Editing a minibinder against a Bacillaceae DUF2691 protein

The starting design was a 64-residue minibinder whose two helices lay across strands and loops of a DUF2691 domain-containing protein from Bacillaceae. All structures and binding outcomes here are computational predictions, not experimental measurements.

Target sequence: MIRGISFNIPNQYGSLLADILKPIDITKFNWHNTNEEAHIVIKRQLDKELFPETTNIMDGSALQNRITNNKYYVIFADLKAFPQGVRVHNIDTYKEFLDSECQLVLLIVDCVYTTIYCKNQEKLRLLYLNAQDNQFEDIQYITDENDERTRLSVW

Starting design: NKQIENLISFLIKKLEKFMRKVKKKRGGKFTEETFIIILEMFAERFSGFLEFLIKKLKEEEEEQ

A model of the two together, with the target as the first chain:
Amino acid sequence: MIRGISFNIPNQYGSLLADILKPIDITKFNWHNTNEEAHIVIKRQLDKELFPETTNIMDGSALQNRITNNKYYVIFADLKAFPQGVRVHNIDTYKEFLDSECQLVLLIVDCVYTTIYCKNQEKLRLLYLNAQDNQFEDIQYITDENDERTRLSVW
Amino acid sequence: NKQIENLISFLIKKLEKFMRKVKKKRGGKFTEETFIIILEMFAERFSGFLEFLIKKLKEEEEEQ
Repeated sequence: MIRGISFNIPNQYGSLLADILKPIDITKFNWHNTNEEAHIVIKRQLDKELFPETTNIMDGSALQNRITNNKYYVIFADLKAFPQGVRVHNIDTYKEFLDSECQLVLLIVDCVYTTIYCKNQEKLRLLYLNAQDNQFEDIQYITDENDERTRLSVW
Repeated sequence: NKQIENLISFLIKKLEKFMRKVKKKRGGKFTEETFIIILEMFAERFSGFLEFLIKKLKEEEEEQ
């Protein structure tokens, strides 16, 4: 069973969260945003945080606007998608992910190492093809047999 | 150089934030031994970030 995909993004300024999530209609979800470390880039300078510290739950339209309309540098990202009208809560393991209404988990560690878990198999295929279109490196499917991750969190 | 100052300030800010997270989880007093452990943890956890930062600092130095 395919759980997700992993790949390496370039270690650079950009709008990489938007590039990664392009096949997903992120506006259909509310997002649990925790443990992030990403900064807006203005005139080649690292500036304020991409996400305000005061909001751990972000609606999909706000997320789309932020990641599409800014240039930024991502060190860590921890974004979890919940359907509209569903209570957003902590997800720390793959079993918790499966047992919940959460549909997608995006993790970025140390500027480069990207992992996406998704319950929708067709969306996983589109995310894989999108990663190829962006020329991300080391693109792999994560399966029940090869998944070595113990936690679905960047911390 | 304003770019170099921005990069250095940013590094200090990230290290300070990381130190606060580690102290919150470990508890206890801040000592020289604790600081060294924190630096080792930071270097391991943020290796890609540090590589990026060093690259940027070298690029800015060459432009001067």

On binder helix 1, Asn6 and Phe10 met target Leu46, Lys14 paired with target Glu37, and Phe18 rested against target Trp155. On helix 2, Arg45, Phe46, Phe49 and Phe52 covered a largely aromatic stretch of the target, while the backbone of residues 47 to 49 hydrogen-bonded to target Asp110.

Each design was made from, and compared with, the best so far, called the template. Edits always refer to binder residues.

Design 1. Lys17Tyr was strongly disfavored by the calculation. The helix 1 lysine had touched target Glu37 and formed a salt bridge with target Glu49, whereas tyrosine found no lasting partner. Binder Asn6 and Phe10 also let go of target Leu46. This acidic patch probably suited a flexible cation better than a neutral ring.

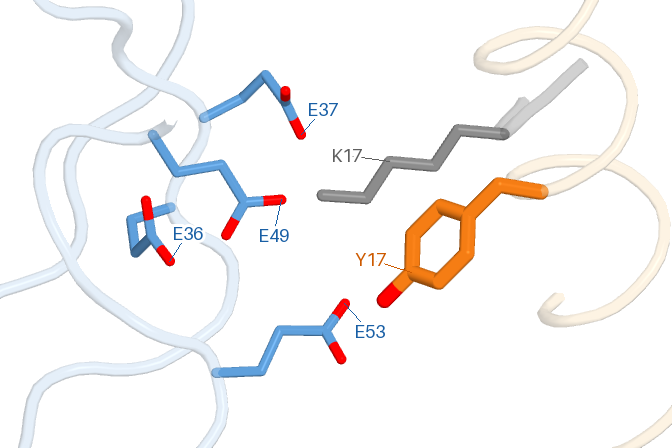
Lys17Tyr near target Glu36, Glu37, Glu49 and Glu53, with the old side chain gray, the new one orange and target residues blue. Throughout, dashed lines are the polar contacts of just the one model drawn; only those that persist from model to model count as bonds in the text.

Design 2. Glu63Ser left predicted affinity about the same, and the template was kept. Serine gave up the glutamate's salt bridge to target Arg44, suggesting that this pairing at the end of helix 2 contributed little.

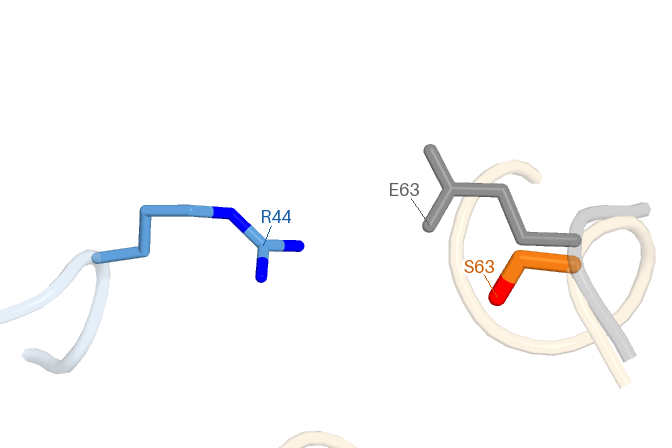
Glu63Ser beside target Arg44.

Design 3. With Phe10Met/Lys21Leu/Phe46Val/Phe52His, computed binding went down. The binder settled differently, with Met10 against target Glu37 instead of His39, Leu46 and Ile75. Leu21 lost the lysine's bridge to target Glu37, and Val46 no longer reached target Ile75 or Phe76. His52 left target Tyr13 and Tyr73 for the region around Asp110. Reduced hydrophobic coverage may have mattered, but no edit was isolated.

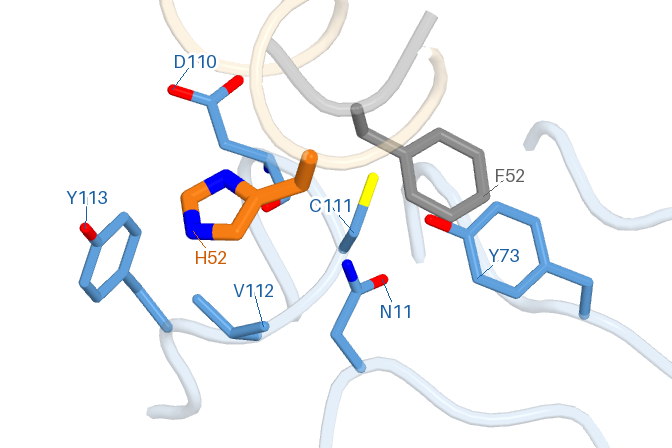
Phe52His among target Asn11, Tyr73 and Asp110 to Tyr113, with the old binder laid onto the new pose.

Design 4. Phe46Met/Phe49Ile/Phe52Arg/Glu60Asp was far inferior by the score. The model could not place this binder reliably, so its contacts were unknown. The three phenylalanines had covered target Tyr13, Tyr73, Ile75 and Phe76, and replacing them together plausibly stripped helix 2 of its main hydrophobic face.

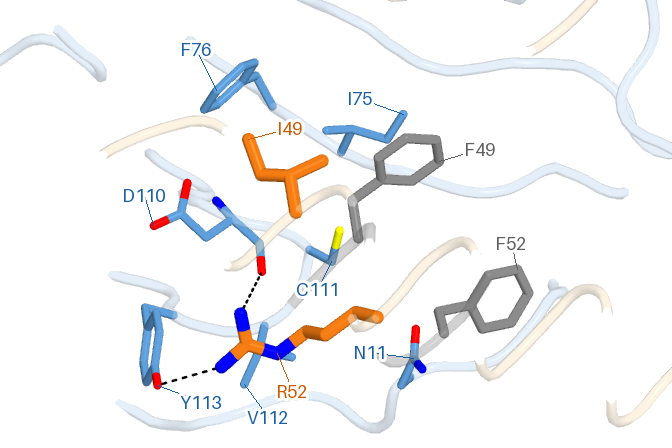
Phe52Arg and Phe49Ile with target Asn11, Ile75, Phe76 and Asp110 to Tyr113.

Design 5. Lys17Arg was about as likely to bind as the template, by the model, and was not adopted. Arginine preserved both the contact with target Glu37 and the bridge to target Glu49. Alongside design 1, this suggested that positive charge mattered more here than the particular cation.

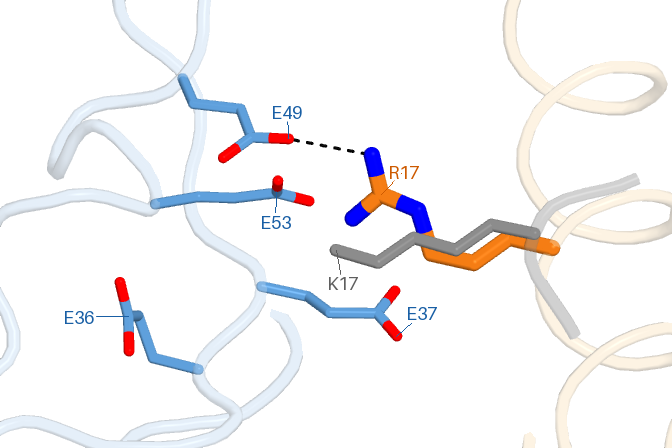
Lys17Arg near target Glu36, Glu37, Glu49 and Glu53.

Design 6. Predicted affinity decreased sharply with Phe10Trp/Lys14Arg/Gly48Met/Phe49Tyr. Met48 and Tyr49 kept their backbone bonds and added contacts with target Val112 and Cys111, respectively. However, Trp10 lost target Leu46 and Ile75, Arg14 traded target His39 and Ile75 for Trp155, and binder Asn6 came away from target Gln45 and Leu46. The losses along helix 1 may have outweighed the gains on helix 2.

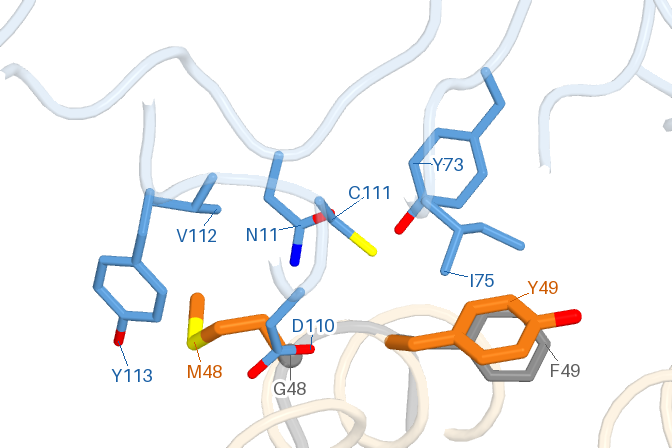
Gly48Met and Phe49Tyr with target Asn11, Tyr73, Ile75 and Asp110 to Tyr113.

Design 7. Arg45Val sent computed binding far down, and no dependable placement emerged. The helix 2 arginine had lain against target Phe76 and Trp155 while hydrogen-bonding to the backbone of target Val154. Short, branched valine offered neither that reach nor a side-chain donor. As a lone edit, it marked Arg45 as a likely anchor.

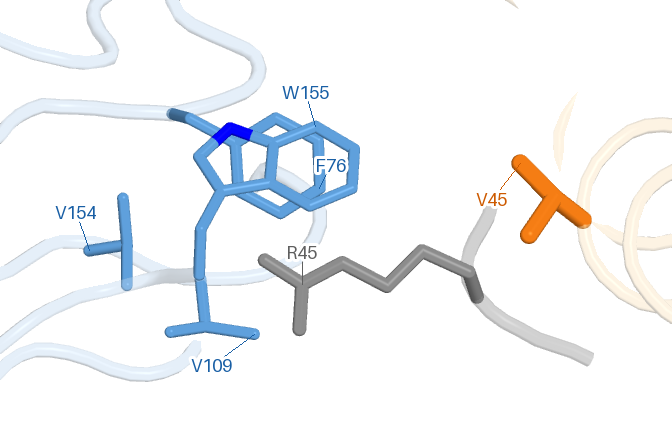
Arg45Val laid onto the earlier pose, with target Phe76, Val109, Val154 and Trp155.

Design 8. Lys2Glu was essentially neutral in the calculation, so the template stood. Lysine had only grazed target Gln45, and glutamate made fuller contact with it. Tolerance of a charge reversal suggested that the tip of helix 1 was peripheral.

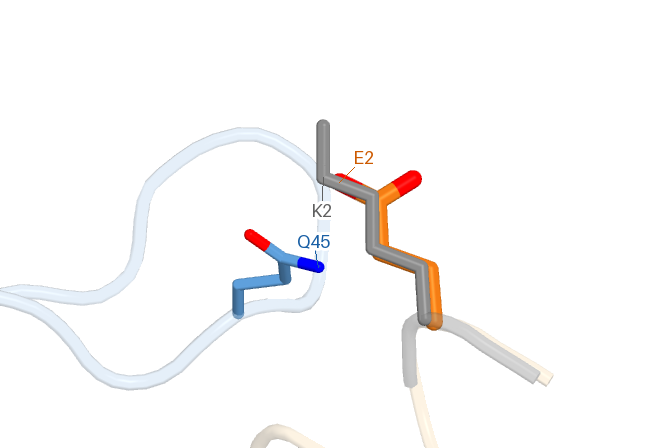
Lys2Glu beside target Gln45.

Design 9. Lys2Arg/Phe18Leu/Arg45Tyr/Phe46Gly was much less likely to bind, by the model. Its position on the target was uncertain. The edits replaced side chains that had met target Trp155, Phe76 and Ile75, and glycine may also have loosened helix 2. Losing Arg45 was a plausible cause, though the edits could not be separated.

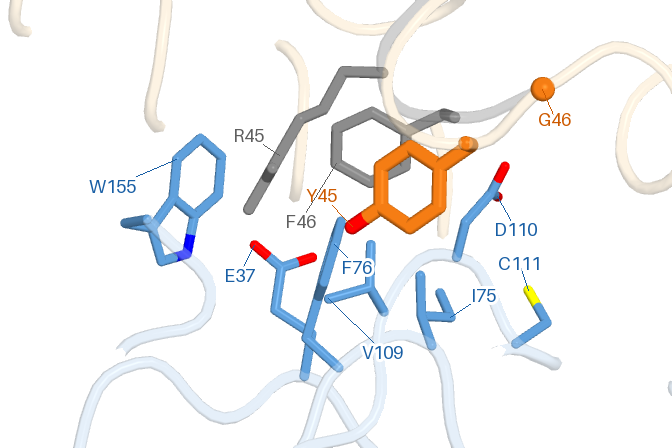
Arg45Tyr and Phe46Gly laid onto the earlier pose, with target Glu37, Ile75, Phe76, Val109 to Cys111 and Trp155.

Design 10. The calculation heavily disfavored Phe10Met/Arg45Ile/Phe52Val/Glu60Asp and gave no trustworthy complex. Isoleucine, like valine, could not supply the arginine's hydrogen bond to target Val154. The rings that had met target Leu46 and Tyr73 were gone too, so the damage may have been shared.

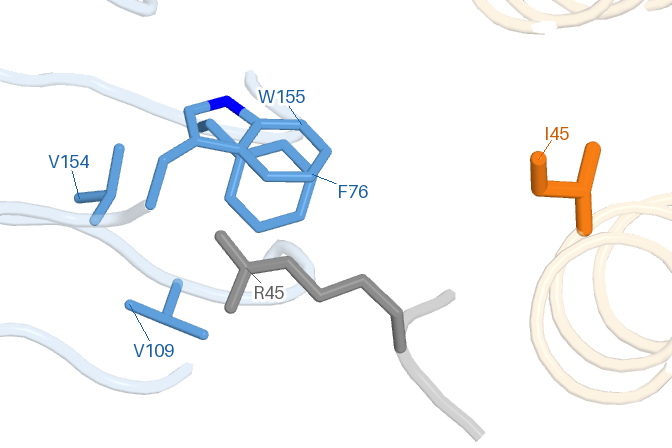
Arg45Ile laid onto the earlier pose, with target Phe76, Val109, Val154 and Trp155.

Design 11. With Gly48Asn, predicted affinity increased, and this design became the template. Glycine had bonded to target Asn11 and Asp110 through its backbone alone. Asparagine kept those bonds, added hydrogen bonds to target Asp110 and Tyr113, and nestled against target Val112. A short amide, able to donate and accept, appeared well matched to this polar site.

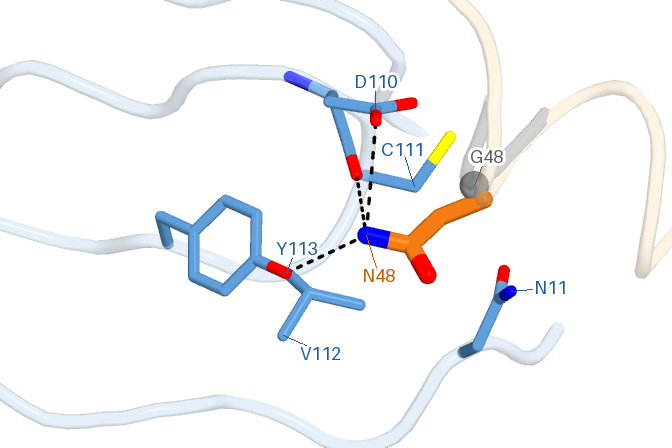
Gly48Asn with target Asn11 and Asp110 to Tyr113.

Design 12. Phe18Leu/Arg45Met/Phe46His/Lys56Arg proved greatly inferior by the score. Leu18 still touched target Trp155, and Met45 still lay against target Phe76 and Trp155, but without the bond to Val154. His46 lost target Ile75, while Arg56 left target Tyr13 and approached the like-charged target Arg44. Binder Asn6 also disengaged. Several small defects may have added up.

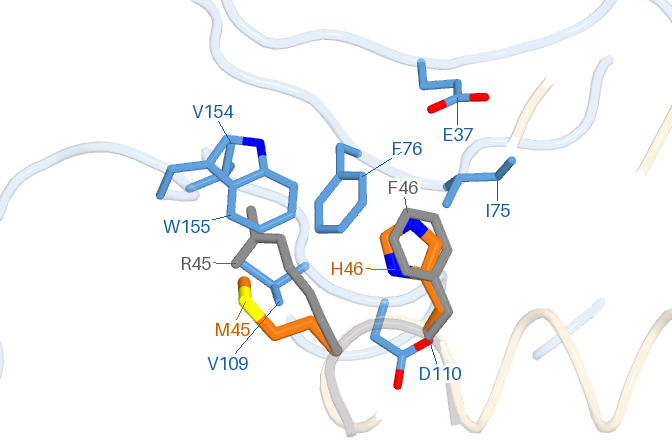
Arg45Met and Phe46His with target Glu37, Ile75, Phe76, Val109, Asp110, Val154 and Trp155.

Design 13. Computed binding dropped steeply with Phe18His. Histidine still touched target Trp155, so the local contact did not explain the result. The binder moved, however, with its Asn6 leaving target Gln45 and Leu46 and its Phe10 leaving target His39. The larger, less polar phenyl ring may have helped hold helix 1 in position.

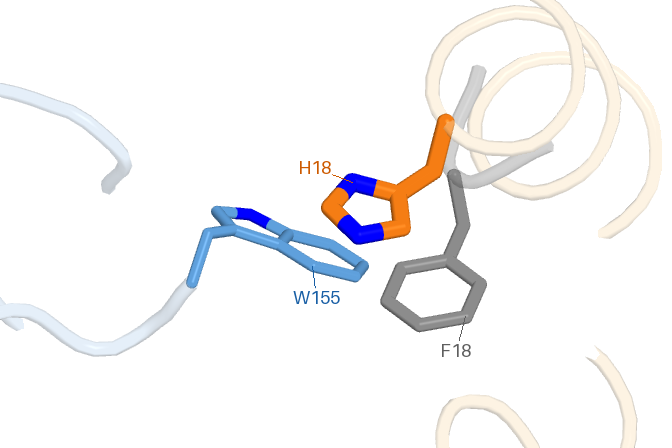
Phe18His beside target Trp155, with the old binder laid onto the new pose.

Design 14. Lys2Thr/Lys25Asn/Arg45Ala/Phe46Val made binding far less likely, by the model, which settled on no credible arrangement. The two lysines had merely brushed target Gln45 and Trp155. Shortening Arg45 and Phe46, both of which had leaned on target Phe76, was the likelier cause.

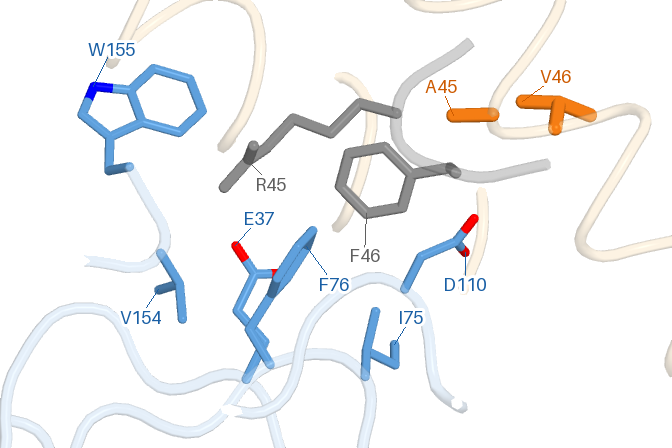
Arg45Ala and Phe46Val laid onto the earlier pose, with target Glu37, Ile75, Phe76, Asp110, Val154 and Trp155.

Design 15. Predicted affinity decreased with Phe10Lys/Lys14Arg/Lys21Arg/Asn48Gln. The binder repositioned, and Lys10 exchanged contacts with target His39, Leu46 and Ile75 for salt bridges to Glu37 and Glu49. Arg14 left target His39, and Arg21 lost the bridge to target Glu37 while nearing the similarly charged target Arg151. Gln48 kept the backbone bonds but not asparagine's additional hydrogen bonds, perhaps because it was too long. The new salt bridges apparently did not compensate.

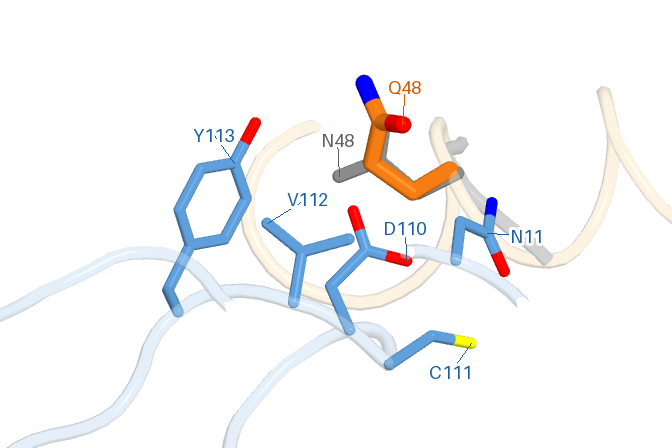
Asn48Gln with target Asn11 and Asp110 to Tyr113.

Design 16. Gln3Leu/Phe10Val/Phe46Tyr/Phe52Trp was favored by the calculation and replaced the template. Leu3 touched target Arg44 as well as Gln45. Val10 retained only target Leu46, which binder Leu7 and the larger Trp52 now also reached. Tyr46 stayed on target Ile75 and Phe76 and added a hydrogen bond to Glu37. Binder Lys17 and Lys21 lost their links to target Glu37, and binder Lys56 left target Tyr13. The hydrophobic cluster around target Leu46 and the new hydrogen bond may have outweighed these losses, but no single edit could be credited.

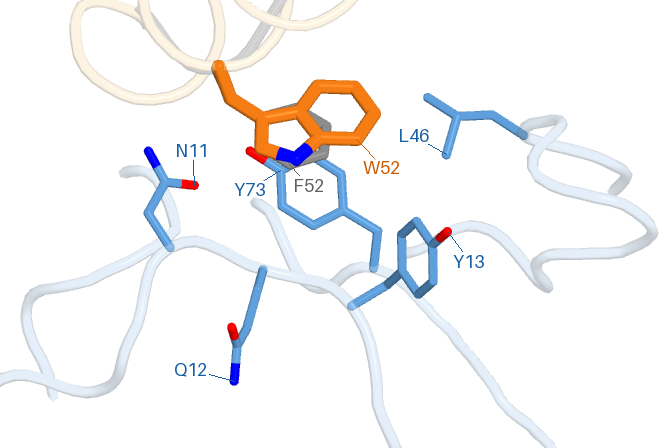
Phe52Trp with target Asn11, Gln12, Tyr13, Leu46 and Tyr73.

Design 16 was the best overall, carrying Gln3Leu/Phe10Val/Phe46Tyr/Gly48Asn/Phe52Trp. It was superior to the start by the score, with a confidently modelled interface.

Final design: NKLIENLISVLIKKLEKFMRKVKKKRGGKFTEETFIIILEMFAERYSNFLEWLIKKLKEEEEEQ

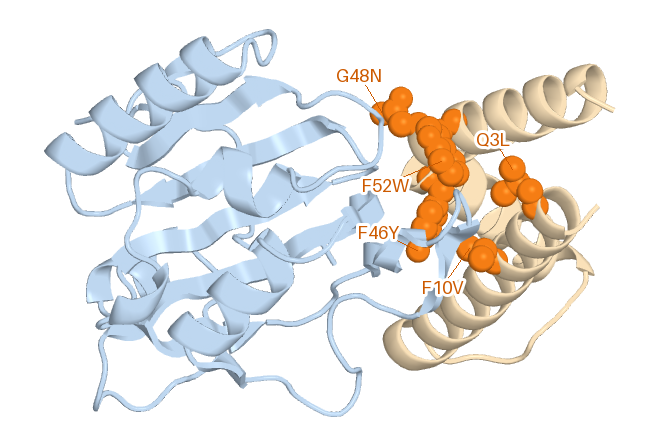
The final complex, with the target pale blue, the binder pale orange and side chains that differ from the start as orange spheres.

Against this target, the predictions favored an interface built on binder positions 45 to 52. Position 45 called for arginine, reaching target Phe76, Trp155 and the Val154 backbone. Binder Ser47 and Asn48 supplied short polar groups for target Asp110, and the asparagine was the only gain traced to one edit. Aromatic rings suited positions 46, 49 and 52, over target Tyr13, Tyr73, Ile75 and Phe76.

On helix 1, the predictions favored phenylalanine at 18 against target Trp155, lysine at 14 by target Glu37 and His39, and a cation at 17 near the target's glutamates. The best design surrounded target Leu46 with nonpolar binder residues 7, 10 and 52 and kept binder Asn6 bonded to its backbone. Positions 2 and 63 tolerated the changes tried.

The calculations argued against replacing binder Arg45, or placing tyrosine at 17 or histidine at 18. From combined edits only, they also cautioned against removing the helix 2 rings, pulling binder Asn6 off the target, and bringing cations close to target Arg44 or Arg151.